# Substitutions in a minibinder designed against an Anaerolineae Zf-HC2 domain-containing protein

Target, a Zf-HC2 domain-containing protein from an Anaerolineae bacterium (possibly one domain of it): MTKLGRFDCPPAQRLTDYQFGLLDEEAAAEVRLHLARCPRCQDELALLEPFLTDESDTVQLAEVERSDAPNMIRPPRQYWQVTEVTMTGTLRMARGLDTDTEQIGRARSATVYLEAELHKPGPRLKGQVIDATVDWAGALAELWQAGMMRRVHVLDDMCEFNFDLADESPISLFITALSGVTVAIEKLSLMQ

Starting binder, 64 residues: MSEKLRPARDQFLEDFYRLRGLQAAVRARGDDSEEAEQTEIAIEHYLRQAARRLLREIRAERRR

In silico complex, binder last:
């Protein structure tokens, strides 16, 4: 069939399936022909390949493999919501004190605890996932501001994270456990 | 591809491109802060773990 003369690049899913050997021979041949002539797809596969072919780094994987968890790595995300931040602290700006940082707000739910502190040039957000029903160690915390993902943090065994913010604009925070469970906090105002 | 593998592959790719996009944005801003460095380390660490888990599932599927 006439597939190569008038088509766009294969999607990332197909390039990934090609790299893993999951395509049948006809589909694989089509991808190979495209890769031979497309620098964009060559570059894209080069970005993926170090992650898809590195089989020698096994120490962390051995510990995970002894878990009773299902063999599936991570299901699609499931979202939870957290209530708005409630300001409970007192702002301090005294030069004569040893600290120039003051808590300017906090929020707590059954799932997460957050504190905002005055910090330059913008506030510092500190948080901890406090849900006991899911293992949050190794979770990915995503900080979003102005419609852009700005920072990420991987939670440790204490399930804590922090972010230094560029300004006081509202943030969104998404924390996703390895199980796929996600706490989502959208458009959180840090300053009252 | 099995019904189990497709969602896992799709989730990995979504994370990959989102986090590589963040990495590129941090570099484009010239952000040399300690927090930016920790962000890049976190991205690399997370993506390697996610890829290893996906590879493990793919190998398990092939054994059947």
């Amino acid at each position: 069939m006439t597939k190569l003369g008038r088509f766009d690049c294969p999607p990332a899913q197909r390039l990934t399936d090609y790299q893993f050997g999951l395509l049948d021979e006809e589909a694989a041949a089509e991808v190979r022909l495209h890769l031979a002539r497309c620098p964009r797809c060559q570059d894209e596969l080069a970005l993926l390949e170090p992650f898809l072919t590195d089989e020698s780094d096994t120490v962390q994987l051995a510990e995970v493999e002894r878990s009773d968890a299902p063999n599936m790595i991570r299901p699609p995300r499931q979202y939870w919501q957290v209530t708005e931040v409630t300001m409970t602290g007192t702002l301090r700006m005294a030069r004569g004190l040893d600290t120039d940082t003051e808590q300017i707000g906090r929020a707590r739910s059954a799932t997460v605890y957050l504190e905002a502190e005055l910090h330059k040039p913008g506030p510092r957000l500190k948080g901890q996932v406090i849900d006991a029903t899911v293992d949050w160690a190794g979770a990915l915390a995503e900080l979003w501001q102005a419609g852009m993902m700005r920072r990420v943090h991987v939670l440790d065994d204490m399930c804590e994270f922090n972010f230094d913010l560029a300004d006081e604009s509202p943030i969104s925070l998404f924390i996703t456990a390895l199980s796929g469970v996600t706490v989502a906090i959208e458009k959180l105002s840090l300053m009252q | 591809m099995s019904e189990k593998l497709r969602p896992a592959r799709d989730q990995f790719l979504e994370d990959f491109y989102r986090l590589r996009g963040l990495q590129a944005a941090v570099r484009a801003r010239g952000d040399d802060s300690e927090e930016a460095e920790q962000t890049e380390i976190a991205i690399e660490h997370y993506l390697r773990q996610a890829a290893r888990r996906l590879l493990r599932e793919i190998r398990a599927e092939r054994r059947r």

The binder's two helices lay across a site with two main regions. One was largely helical, with the target's hydrophobic F20, L22, L47, L48, F51 and L52 bordered by D17, E44, D54 and E55. The other comprised strands and loops bearing target L140, M149, V152 and L178, alongside charged E142, R150 and R151.

All structures and rankings here were computed, and none was measured in an experiment. Each mutant was made from, and compared with, the best design up to that point, called the template.

(1) E35N replaced a helix 2 glutamate that lay against target R151 and close to the like-charged target D164. The mutant ranked about the same, and the template was retained. In a shifted pose, N35 hydrogen-bonded to R151, but binder R9 lost its hydrogen bond to the backbone of target Q13. Gains and losses may have cancelled.

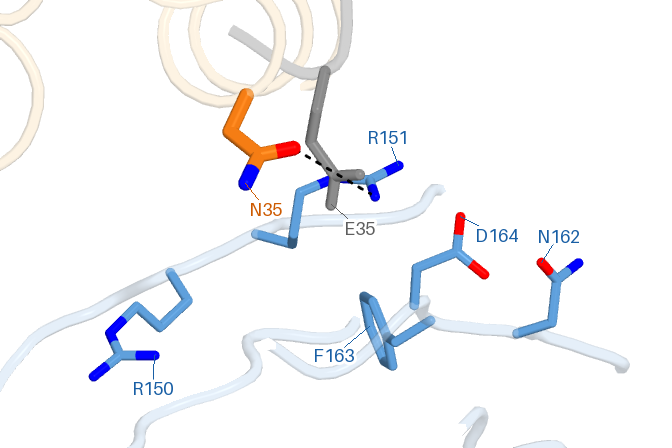
E35N with target R150, R151 and D164, showing the old side chain in gray, the new one in orange and target residues in blue. These views use one predicted model apiece and draw its polar contacts as dashes; some don't hold up in repeat predictions, and the text doesn't count them.

(2) I58M altered a helix 2 residue resting on target F20 and L22. It ranked worse. Methionine reached the same residues, while binder F12 lost touch with target L52. The stiffer, branched isoleucine probably fitted this hydrophobic patch better.

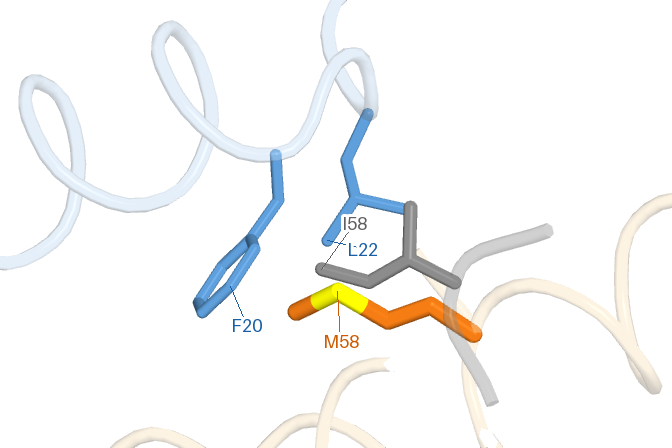
I58M beside target F20 and L22.

(3) L47F put an aromatic ring in place of a helix 2 leucine that contacted target F51. The ranking fell. The ring still met F51, but the pose moved, separating binder A51 from target F51 and binder L19 from target L140. The extra bulk may have displaced neighboring contacts.

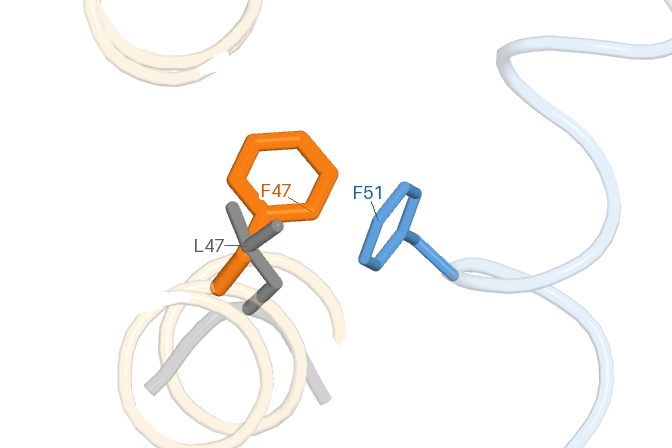
L47F beside target F51.

(4) F16T shortened a helix 1 side chain that lay against target L47, L48 and F51. This mutant ranked below the template. Threonine touched target P50 and F51 in an altered pose, and binder R9 left target Q13. A small polar residue probably could not cover the hydrophobic surface that the ring had occupied.

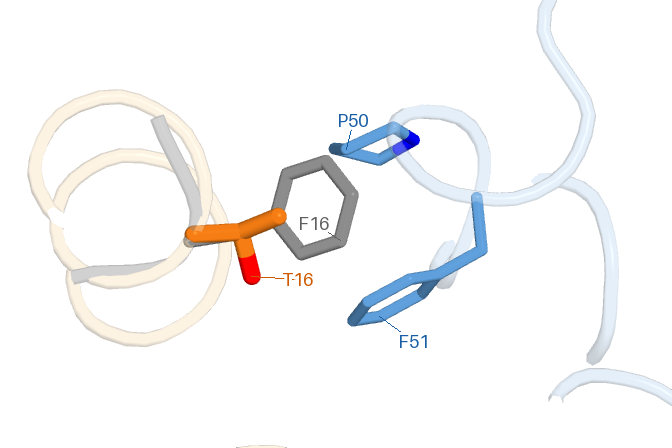
F16T with target P50 and F51, the old binder laid onto the new pose.

(5) A51V enlarged a helix 2 alanine that touched target F51. The mutant ranked better and became the template. Valine reached target F20, and binder F12 exchanged target L52 for F20 and L48, although binder R62 lost its hydrogen bond to the F20 backbone. The added methyl groups likely filled space among the target's hydrophobic side chains.

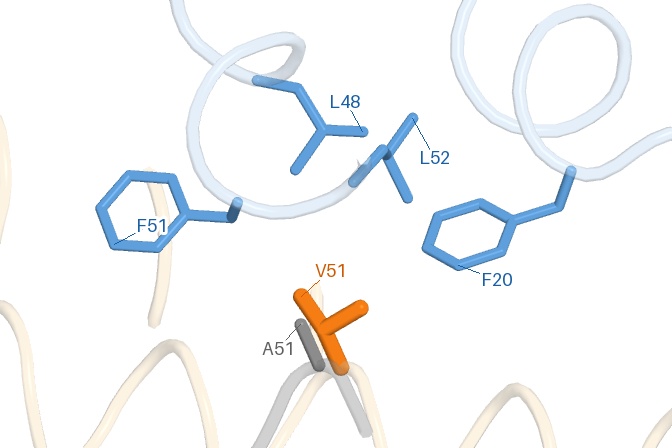
A51V with target F20, L48, F51 and L52.

(6) R53Y replaced a helix 2 arginine that, in the new template, lay along target M72 and L178. It ranked worse. Tyrosine kept only L178, and the pose shifted, taking binder Q11 and D15 away from target R74. Arginine's long, charge-tipped side chain may have suited this spot better than a rigid ring.

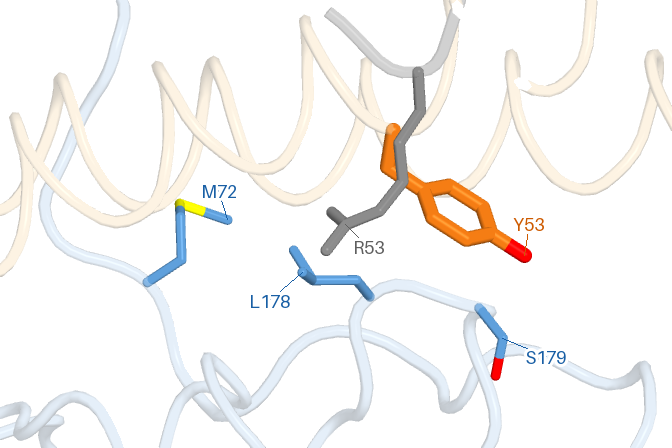
R53Y with target M72, L178 and S179.

(7) Q38E introduced a negative charge at a helix 2 position with no persistent target contact. The ranking was essentially unchanged, and the substitution was not kept. Glutamate also stayed clear of the target, which probably explains the tolerance.

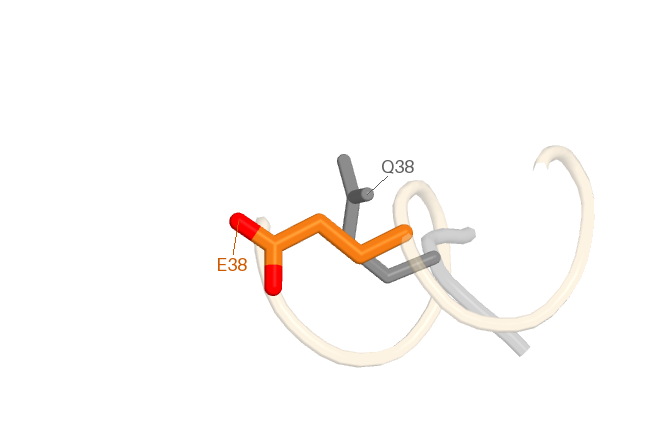
Q38E, with no target residue near enough to be drawn.

(8) R53M exchanged the arginine adjoining target M72 and L178 for an uncharged, flexible residue. The template ranked better than this mutant. Methionine preserved both contacts, so these did not explain the decline. Together with R53Y, the result suggested that arginine's charged end mattered, although no salt bridge to it was seen.

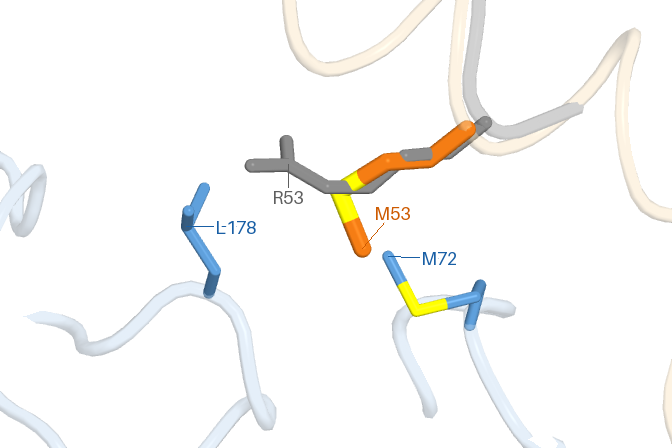
R53M beside target M72 and L178.

(9) R63Y changed the binder's penultimate residue, which had no lasting contact with the target. It ranked level with the template and was not carried forward. Tyrosine found no steady partner either, consistent with a position outside the interface.

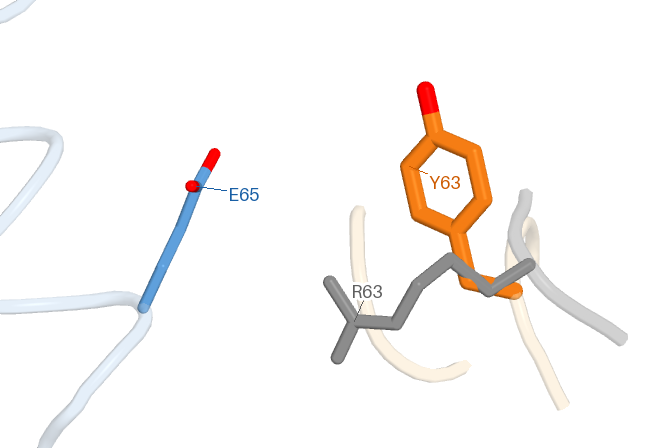
R63Y near target E65.

(10) L19D placed an acid where a helix 1 leucine had touched target L140. The mutant ranked about the same and was set aside. In a different pose, D19 formed a salt bridge with target R66, and binder E14 formed one with target R150. These pairings may have offset the loss of the L140 contact and of the bridge between binder D15 and target R74.

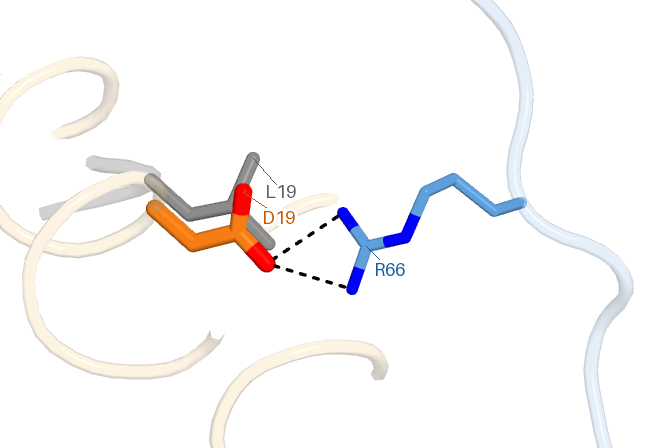
L19D with target R66, the old binder laid onto the new pose.

(11) E44I made a helix 2 residue next to target F51 hydrophobic. The ranking held steady, so the template stayed. The binder repositioned, with I44 against target V59 and L61, binder R20 and R27 hydrogen-bonded to the target backbone, and the contacts with target R74 gone. One set of interactions appeared to have been traded for a comparable one.

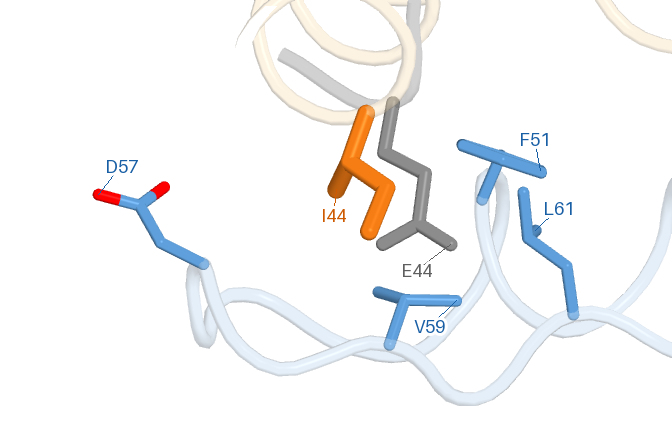
E44I with target F51, V59 and L61.

(12) L19M put a longer hydrophobic side chain in place of the leucine touching target L140. It ranked worse, even though methionine retained L140 and also reached target E142 and M149. The contacts offered no clear reason. Given that aspartate had been tolerated, hydrophobicity alone did not seem to govern this position.

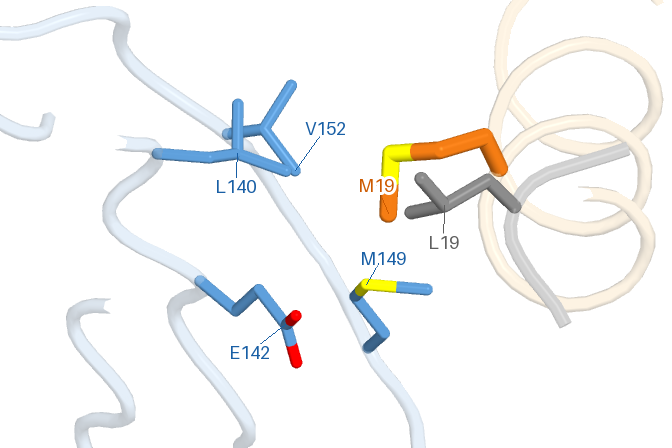
L19M with target L140, E142, M149 and V152.

(13) E14Q neutralized a helix 1 glutamate that formed a salt bridge with target R77. A worse ranking followed. Glutamine only grazed target P76, and losing the charge pairing with this arginine-bearing loop was the likely cost.

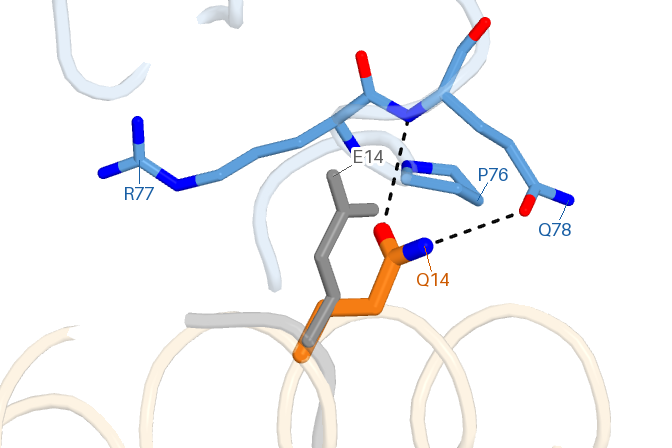
E14Q with target P76, R77 and Q78.

(14) L55I moved the branch point of a helix 2 side chain resting on target F20. The mutant ranked worse. Isoleucine still touched F20, but the pose shifted and the contacts with target R74 were lost. Because L19D and E44I had lost these without penalty, a poorer fit from branching next to the backbone was the more plausible cause.

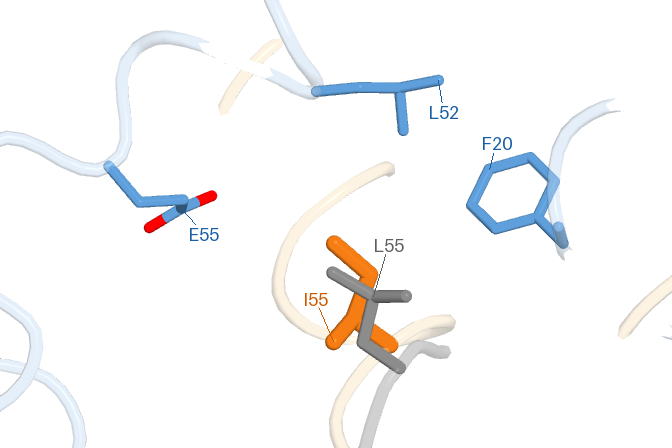
L55I with target F20, L52 and E55.

(15) A8V enlarged a helix 1 alanine in contact with target I73. Its ranking was worse than the template's. Valine held no stable target contact, and binder R48 lost its salt bridge with target D54. The position may have lacked room for valine, which also favors helices less than alanine does.

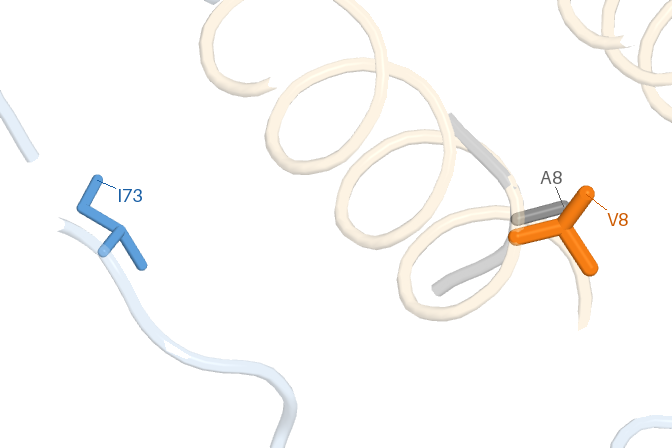
A8V near target I73.

(16) M1V replaced the N-terminal methionine, which touched target D17 and L22. This ranked worse. Valine reached only L22, and the bridge from binder R48 to target D54 again disappeared. The shorter side chain may have anchored the terminus less well.

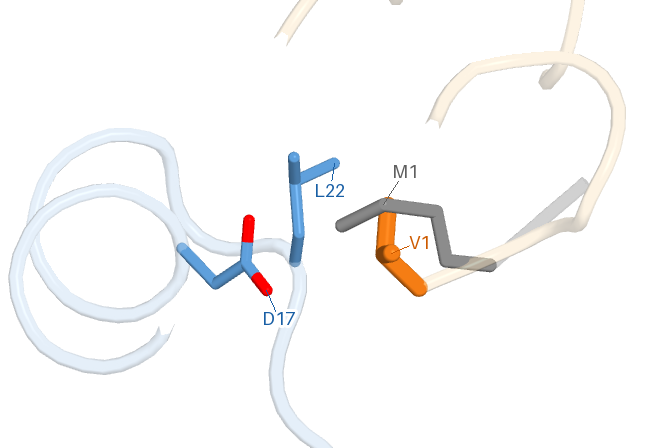
M1V with target D17 and L22, the old binder laid onto the new pose.

(17) D15Q removed a helix 1 charge that was paired with target R74. The mutant ranked far better and became the template. Glutamine itself only brushed target P75, P76, T176, G180 and T182, but the pose changed around it. Binder Q11 met target Y79, binder E14 lay against target P76 and hydrogen-bonded to Q78, and binder R18 no longer sat near the like-charged target R77. A neutral amide probably suited these uncharged surroundings better than a carboxylate, letting helix 1 settle against the proline-rich loop.

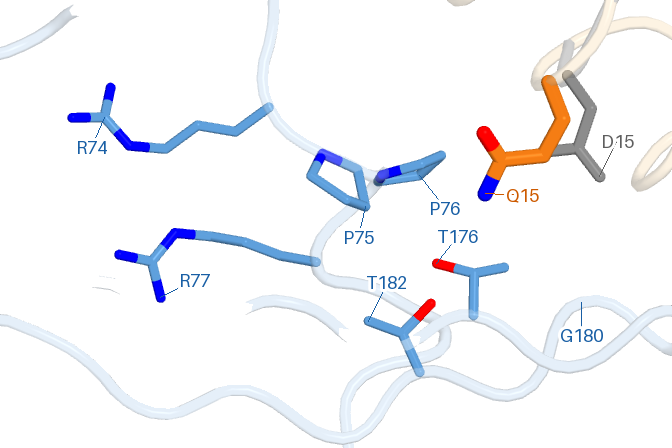
D15Q with target R74, P75, P76, T176, G180 and T182.

(18) F12D substituted an acid for the helix 1 ring that lay on target F20 and L48. It ranked far worse. Aspartate made no sustained contact, and in the shifted pose binder R9 left target Q13 and T16, while binder M1 left target L22. Placing a charge at the hydrophobic patch likely removed a central anchor.

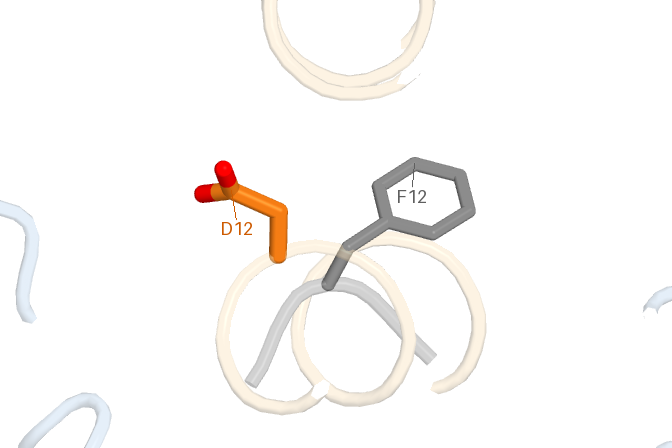
F12D, with the old binder laid onto the new pose and no target residue near enough to be drawn.

The best design overall carried D15Q/A51V. It ranked far better than the starting binder, and its interface was predicted with confidence.

Final binder: MSEKLRPARDQFLEQFYRLRGLQAAVRARGDDSEEAEQTEIAIEHYLRQAVRRLLREIRAERRR

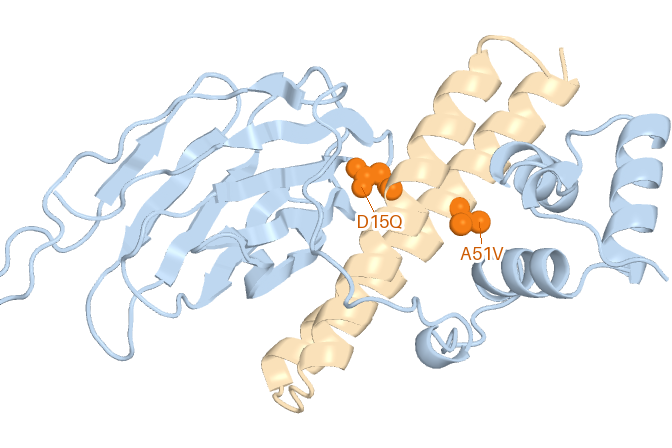
The final complex, with the target in pale blue, the binder in pale orange and the D15Q/A51V side chains as orange spheres.

The predictions favored close hydrophobic coverage of target F20, L22, L47, L48, F51 and L52. On the binder, this meant phenylalanine at 12 and 16, valine over alanine at 51, leucine at 47 and 55, and isoleucine at 58. Small polar or charged replacements for the two phenylalanines were disfavored, as were a bulkier ring at 47 and even conservative exchanges at 55 and 58.

Near the target's 73–79 segment, the predictions favored neutral glutamine over aspartate at binder position 15, but an acid at 14 and a small alanine at 8. They also preferred methionine at 1 and arginine over uncharged replacements at 53, while methionine at 19 was best avoided. Binder positions 35, 38, 44 and 63 tolerated the substitutions tried. In the final model, binder R9 and R18 paired with target D17 and E142, and binder Y46 lay against target L140 and L178, though none of these was varied.